Client: The target is a DUF4157 domain-containing protein from Methylobacteriaceae.

Target sequence: MSTADFQQQRVYDYEAAVVEPIAHFLLSRDDIRALVDRMCRLTGTPVPDIRFLGSTTIPCKAVVGPGVYRIDIADWGRTPPVVLHETAHLAQYADLAGRRELMARNHHGPVFVRLAIDIYSAFMDVDLDVLEKLATAHGVVFAPRRVNTTNFTSVSF

Starting binder: DDELSEEERKELKEFIEQLMREMPKLRVEGNGIYDKNGKEVTLKTVVNLAYEMFPDLDAKKMRKLIEILREMLRRLQ

Predicted starting complex, target first:
């Protein structure tokens, strides 16, 4: 059996319990565009298209392929944590410079989680130490902090 | 279901009452709020405190607690 996305549900459970309560408010389409732009600027990520879905059942996701570079945001996902989560998939893709062995989109491995919680700490009112402690309590595996990490500053929306 | 149990309501009430006793000891200088030790109290401070004190609180209840704490700080500024 494949282990490609071995902790997907644990990451979702962790985000629902720990990340969503910090910034659980709906963003306008303009606010989402602004948030994505700020995050891409901070992380050196090429700016994606944003597709707003009118359905309440379609998953939010990041999509990368020939002629495609976007995030899909459903109505239920118009919150800071969801928008940052999907954009983090693109930031990871950009950081890896298109490595073939890491072509699987939207996986939630230790490198993704490292990037996501760094971003949550930078954009939301919570310390990275708190996010790491609670991720461990939820059984979520994340990569160690980078030695020469870019020093993200807190930002407001 | 979003209803607080009687035990949860009592626990959160005691926590809020404790914070209200500490609020008069906070100092507002310029655009900042500071505790008795001179450390700045921000929204990050109260969010971190909420997770430290109630690490197992249900997510909907944690959201409500964080909203209350943010409002308390906003009223001081």
């Amino acid at each position: 059996m494949s282990t490609a996305d071995f902790q997907q549900q644990r990451v979702y459970d962790y985000e629902a319990a720990v990340v969503e309560p910090i910034a659980h408010f709906l963003l306008s389409r303009d606010d989402i565009r602004a948030l994505v732009d700020r995050m891409c600027r901070l992380t050196g990520t090429p700016v994606p298209d944003i597709r707003f879905l009118g359905s309440t059942t379609i998953p939010c996701k990041a999509v990368v392929g020939p002629g495609v570079y976007r995030i899909d945001i459903a109505d239920w996902g118009r919150t800071p944590p969801v928008v940052l989560h999907e954009t983090a998939h693109l930031a990871q893709y950009a950081d890896l410079a298109g490595r073939r062995e890491l072509m699987a989109r939207n996986h939630h491995g230790p490198v993704f989680v490292r990037l996501a919680i760094d971003i949550y700490s930078a954009f939301m009112d919570v310390d990275l130490d708190v996010l790491e402690k609670l991720a461990t309590a939820h059984g979520v595996v994340f990569a160690p902090r980078r030695v020469n990490t870019t020093n993200f500053t807190s930002v407001s929306f | 279901d979003d209803e607080l149990s009687e035990e949860e309501r009592k626990e959160l009430k005691e926590f809020i009452e404790q914070l209200m006793r500490e609020m008069p000891k906070l100092r507002v200088e310029g655009n900042g709020i500071y505790d008795k030790n001179g450390k700045e109290v921000t929204l990050k401070t109260v969010v971190n405190l909420a997770y430290e004190m109630f690490p197992d609180l249900d997510a909907k209840k944690m959201r409500k607690l964080i909203e209350i704490l943010r409002e308390m700080l906003r009223r001081l500024q």

Consultant: All structures and binding outcomes here are predictions from a model, not measurements.

Client: In what direction, if any, would A59->F/R63->K/R70->I move binding?

Consultant: Sharply downward, with no reliable binding position predicted. In the starting binder, our reference, A59 touches target A17 and R63 lies against target P21 and H24. R70 hydrogen-bonds to the target's I22 backbone and forms a salt bridge with its D125. Isoleucine's side chain can do neither, and phenylalanine may crowd A17, but these effects cannot be separated.

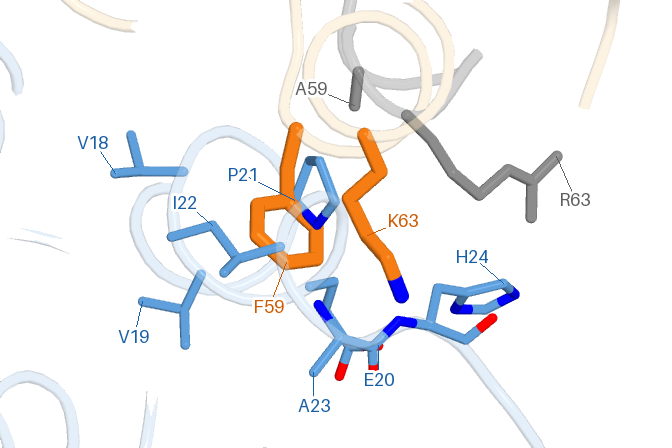
R63->K and A59->F near target A17's neighbours V18 to H24, overlaid on the reference pose, with old side chains gray, new ones orange and target residues blue. Each close-up shows one of several predicted models, with close polar atoms joined by dashes; the text goes by what most predictions agree on, which may be fewer bonds.

Client: Would L43->F/Y51->H/R63->E/I66->V likely compromise the binder's hold?

Consultant: Yes, severely; the variant has no dependable predicted pose. Y51 normally covers a hydrophobic target patch of V18, I22, V130 and L134, which may suit polar histidine poorly. Valine shortens I66's reach toward target P21 and I22, and glutamate reverses the charge at 63. Any of these, or extra bulk beside target D125, could contribute.

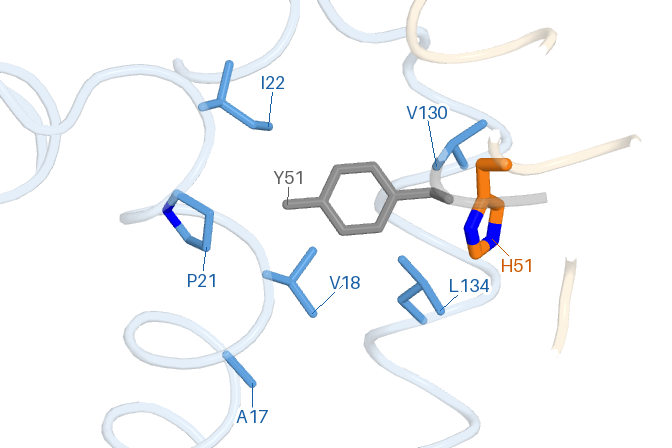
Y51->H overlaid on the reference pose, near target V18, I22, V130 and L134.

Client: Gain, loss or no change from A59->P?

Consultant: A predicted gain, making this the reference. Proline touches target A17 as alanine does, while binder V47 loses contact with target D125. The contacts offer no clear explanation, though proline may steady the beginning of the binder's third helix.

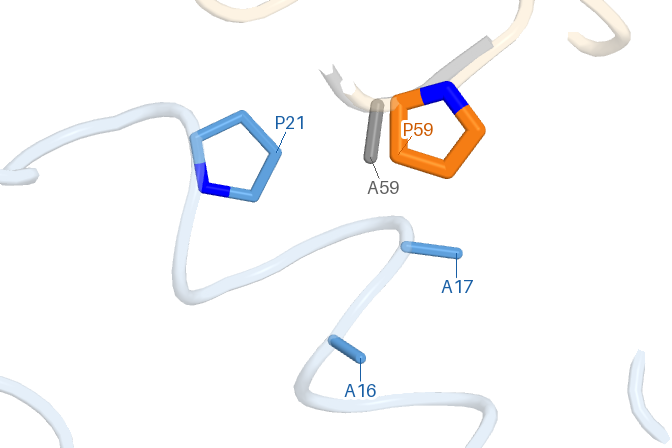
A59->P beside target A16, A17 and P21.

Client: Which way would V47->R/Y51->V/I66->Y move binding?

Consultant: Far downward in the prediction, with the placement left uncertain. All three binder positions meet target I22. The variant puts a long, charged side chain on that greasy surface, shrinks the residue at 51 and enlarges the one at 66, plausibly spoiling the fit.

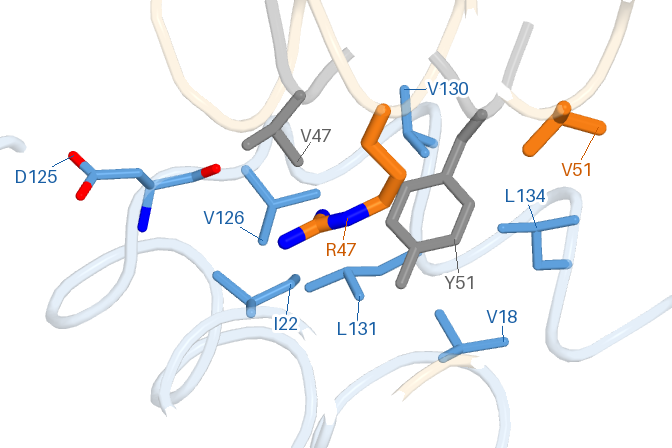
Y51->V and V47->R overlaid on the reference pose, near target V18, I22, V126 and V130.

Client: Would K10->R likely weaken the hold?

Consultant: Yes, greatly, according to the model, and the binder shifts position. Neither lysine nor arginine at this site in the first helix makes a consistent target contact, so the contacts leave this loss unexplained.

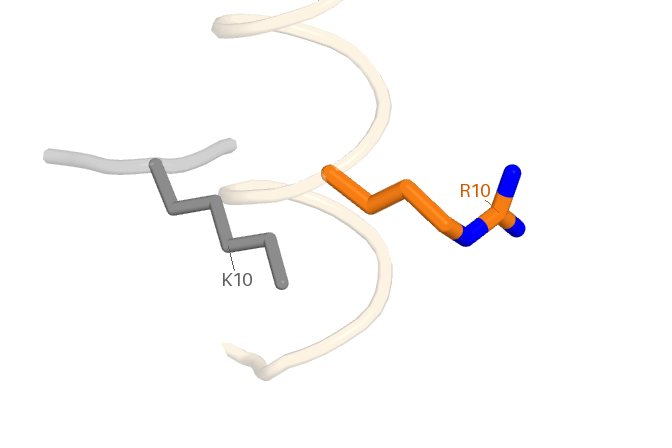
K10->R with the old binder overlaid on the new pose, and no target residue close enough to show.

Client: Gain, loss or no change from V47->T?

Consultant: A predicted loss. Threonine keeps valine's contacts with target I22 and V126, but trades a methyl for a hydroxyl. Meanwhile, binder I66 leaves target P21, and binder R70 moves its backbone hydrogen bonding from target I22 to M124 and D125. The added polarity or the rearrangement may be costly in this setting.

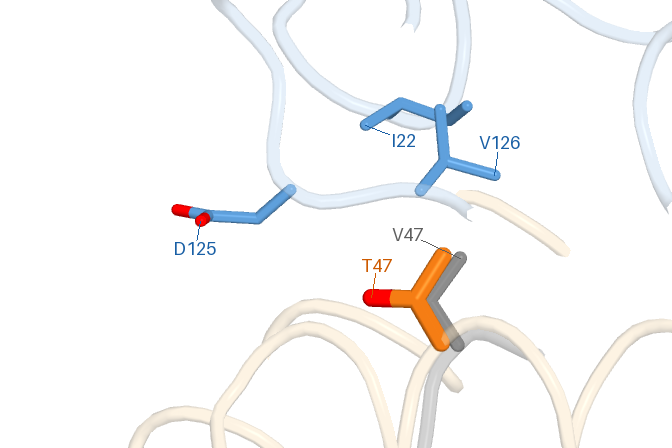
V47->T beside target I22, D125 and V126.

Client: Where would D1->S/L19->V/V47->T/Y51->L take binding?

Consultant: Sharply upward in the model, and this becomes the reference. L51 keeps contact with target V18, I22 and V130, giving up tyrosine's reach to L134 and its hydrogen bond to the V18 backbone. Binder E52 now meets target V130, while I66 and R70 rearrange as with V47->T alone.

Since that substitution is unfavorable by itself, and positions 1 and 19 have no stable target contact, a better fit of leucine on the hydrophobic patch is a reasonable inference. No variant isolates it, however.

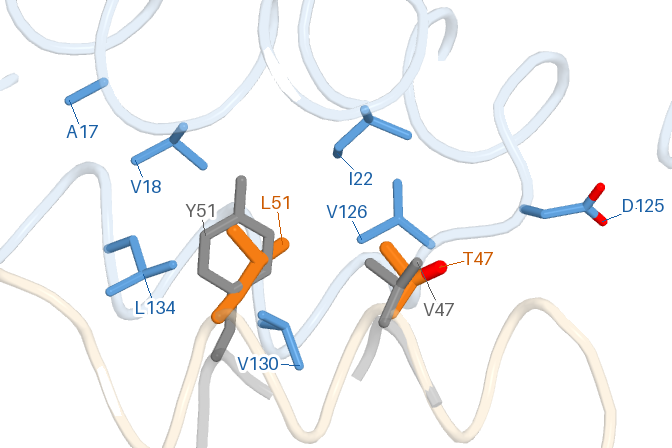
Y51->L and V47->T among target V18, I22, V126 and V130.

Client: Is K44->R/L51->I/M62->L likely to compromise the hold?

Consultant: Yes, badly; the model cannot place this variant with confidence. In the reference, K44 lies along target D125 to D127, forming a salt bridge with D127, and M62 rests on target P21. The substitutions preserve charge and hydrophobicity, so shape may matter, such as isoleucine branching nearer the backbone than leucine.

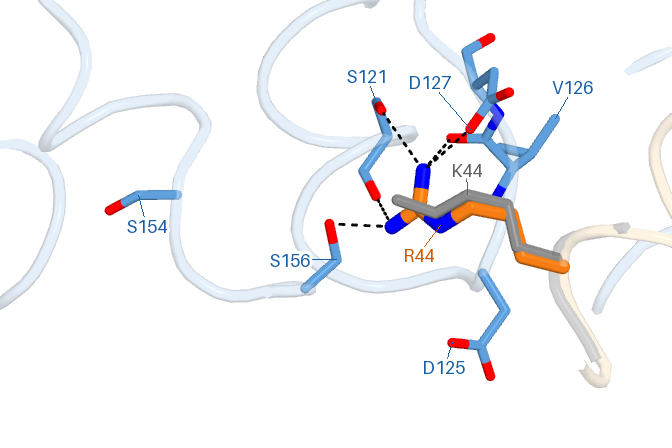
K44->R near target D125, V126 and D127.

Client: Gain, loss or no change from K44->E/T47->N/M62->D?

Consultant: A large predicted loss, without a trustworthy pose. Glutamate would face the acidic target residues D125 and D127, turning attraction into likely repulsion. Asparagine brings an amide to target I22 and V126, and aspartate a short, charged side chain to P21. The blame may be shared.

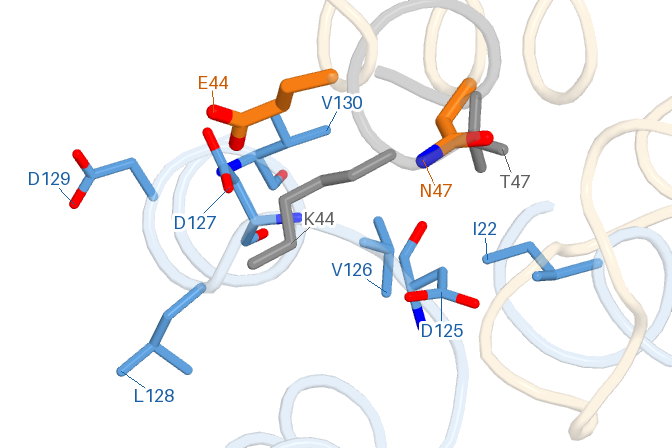
K44->E and T47->N overlaid on the reference pose, near target I22, D125, V126 and D127.

Client: In what direction would E52->W move binding?

Consultant: Steeply downward, as modelled. Tryptophan retains the contact with target V130 and also reaches K133. Its bulky ring may be awkward here, although the contacts show no specific fault. Touching more of the target does not ensure better predicted binding.

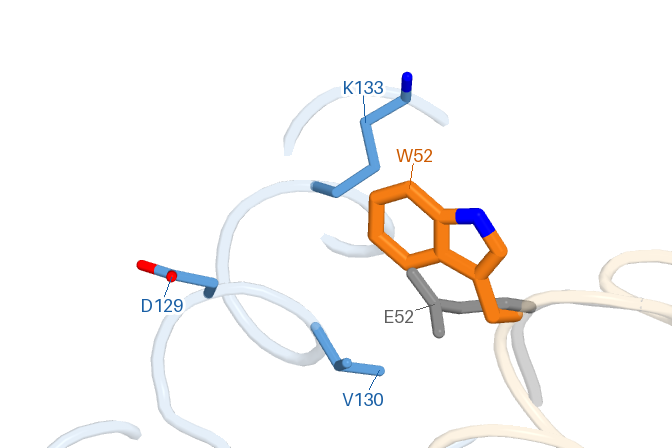
E52->W beside target D129, V130 and K133.

Client: Would N48->F likely loosen the hold?

Consultant: Yes, drastically, and no convincing pose is predicted. N48 hydrogen-bonds to both the backbone and side chain of target D127, and touches V130. Phenylalanine's ring cannot make those bonds and needs more room, which probably explains the loss.

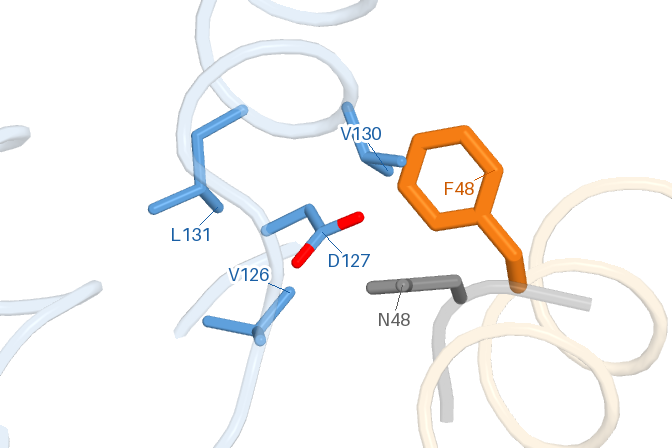
N48->F overlaid on the reference pose, near target V126, D127 and V130.

Client: Gain, loss or no change from N48->Q?

Consultant: A large predicted loss, again with uncertain placement. Glutamine keeps the amide but extends it by one carbon. Together with the phenylalanine result, this suggests that bonding to target D127 needs both the amide and asparagine's shorter reach.

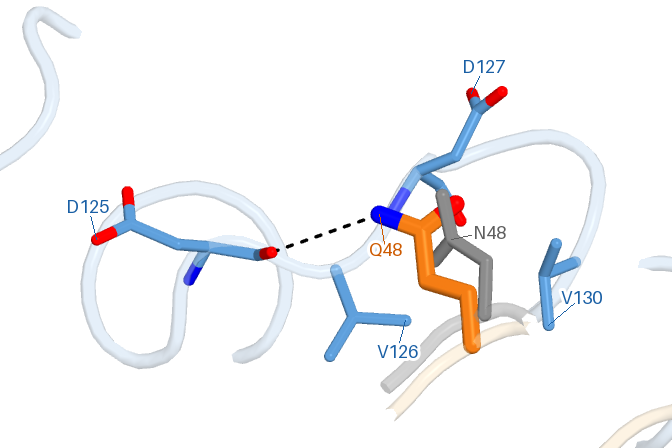
N48->Q near target D125, V126, D127 and V130.

Client: Which way would L43->F/N48->D/L51->K/E52->K move binding?

Consultant: Far downward; the prediction finds no secure position. Aspartate has asparagine's length but lacks its hydrogen-bond donor and would bring negative charge to target D127. Lysine at 51 would put a charge on the hydrophobic patch. Both are plausible causes, though the substitutions beside target D125 and V130 may also matter.

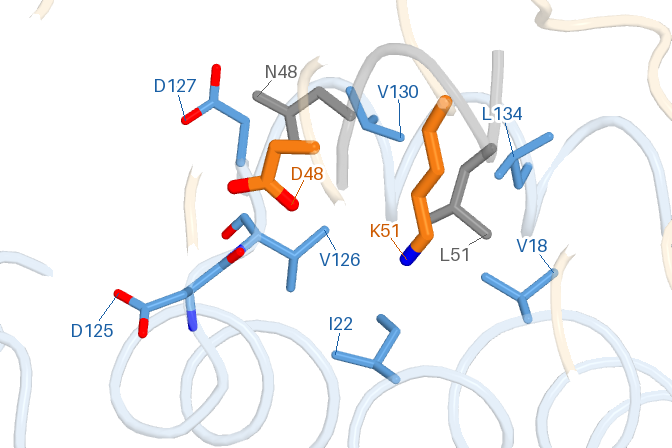
L51->K and N48->D overlaid on the reference pose, near target V18, I22, D127 and V130.

Client: Would K44->W/T47->S/L51->W/R63->L likely compromise the hold?

Consultant: Yes, heavily, leaving the predicted pose in doubt. Tryptophan at 44 cannot form the salt bridge with target D127, and at 51 it may overfill the patch. Serine offers less surface to target I22 and V126, while leucine removes the polar tip near target H24. No single cause is established.

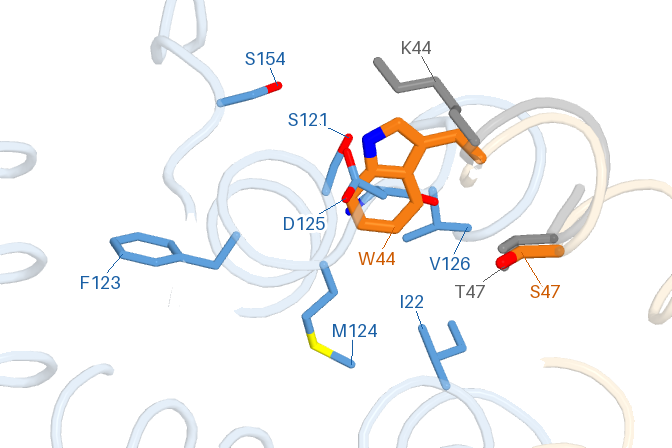
K44->W and T47->S overlaid on the reference pose, near target I22, D125 and V126.

Client: Gain, loss or no change from F15->K/E52->L/M62->K?

Consultant: A predicted gain, and the new reference. L52 offers target V130 a nonpolar partner smaller than tryptophan. K62 keeps methionine's contact with target P21 and adds a hydrogen bond to the A17 backbone, while binder I66 regains P21. Position 15 has no persistent target contact before or after. The changes at 52 and 62 both make chemical sense, but neither can take sole credit.

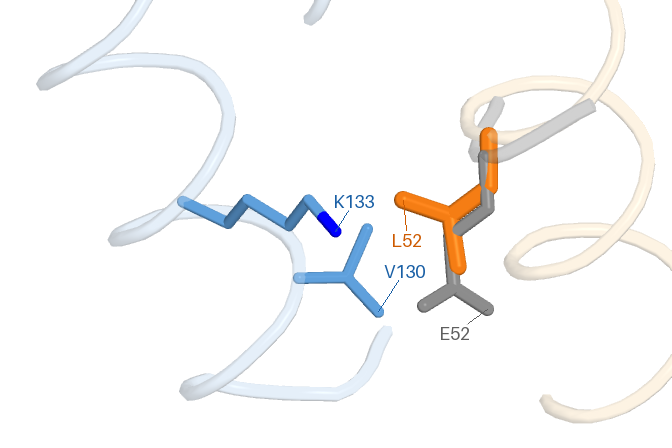
E52->L beside target V130 and K133.

Client: In what direction, if any, would L43->I move binding?

Consultant: Predicted binding stays about level, so the reference keeps leucine. Both side chains touch target D125, suggesting that either shape fits. Binder R63 gains a hydrogen bond to target H24, without an evident benefit.

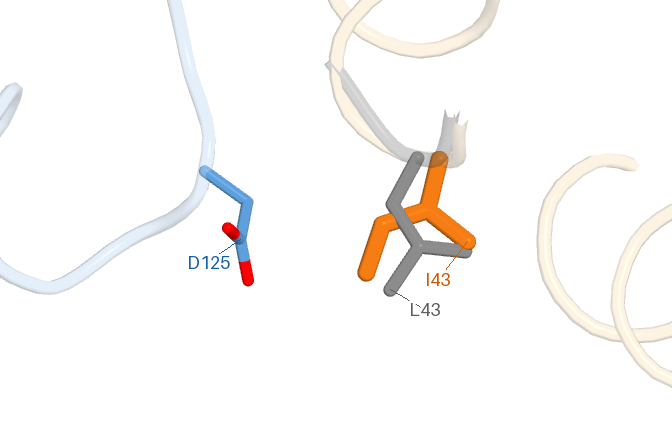
L43->I beside target D125.

Client: Which design comes out best overall?

Consultant: The one carrying D1->S/F15->K/L19->V/V47->T/Y51->L/E52->L/A59->P/M62->K. It is predicted to bind far better than the starting binder, with a confidently modelled interface.

Final binder: SDELSEEERKELKEKIEQVMREMPKLRVEGNGIYDKNGKEVTLKTVTNLALLMFPDLDPKKKRKLIEILREMLRRLQ

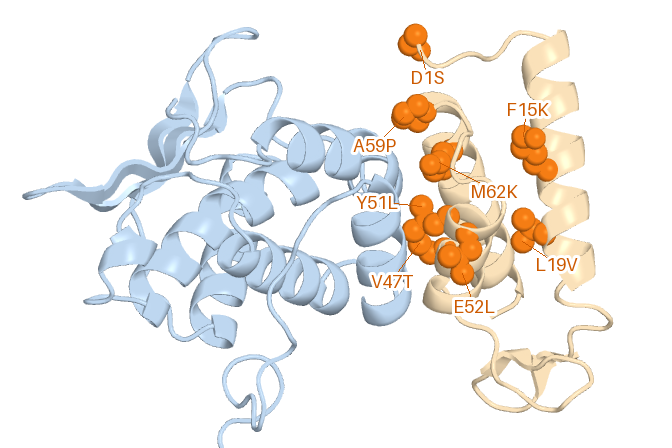
The whole final complex, with the target pale blue, the binder pale orange and side chains that differ from the start as orange spheres.

Client: What does this target want from a binder?

Consultant: The predictions favor a compact, mostly hydrophobic face bordered by well-placed hydrogen bonds. On the binder's second helix, the clearest preference is asparagine at 48, bonding to target D127. Leucines at 51 and 52 cover the target's V18, I22 and V130 patch, and lysine at 44 suits the acidic loop. Position 43 accepts leucine or isoleucine. Position 47 appears to need a small, branched side chain, with threonine succeeding only alongside other substitutions.

On the third helix, the predictions favor proline at 59. The best design has K62 reaching the target's A17 backbone, R63 against P21 and H24, I66 on P21 and I22, and R70 bonding to the M124 and D125 backbone.

They argue against larger residues at 48, tryptophan at 52 and, for unclear reasons, arginine at 10. Charges on the hydrophobic patch and acidic residues facing target D127 also look best avoided, though that evidence comes only from combined substitutions.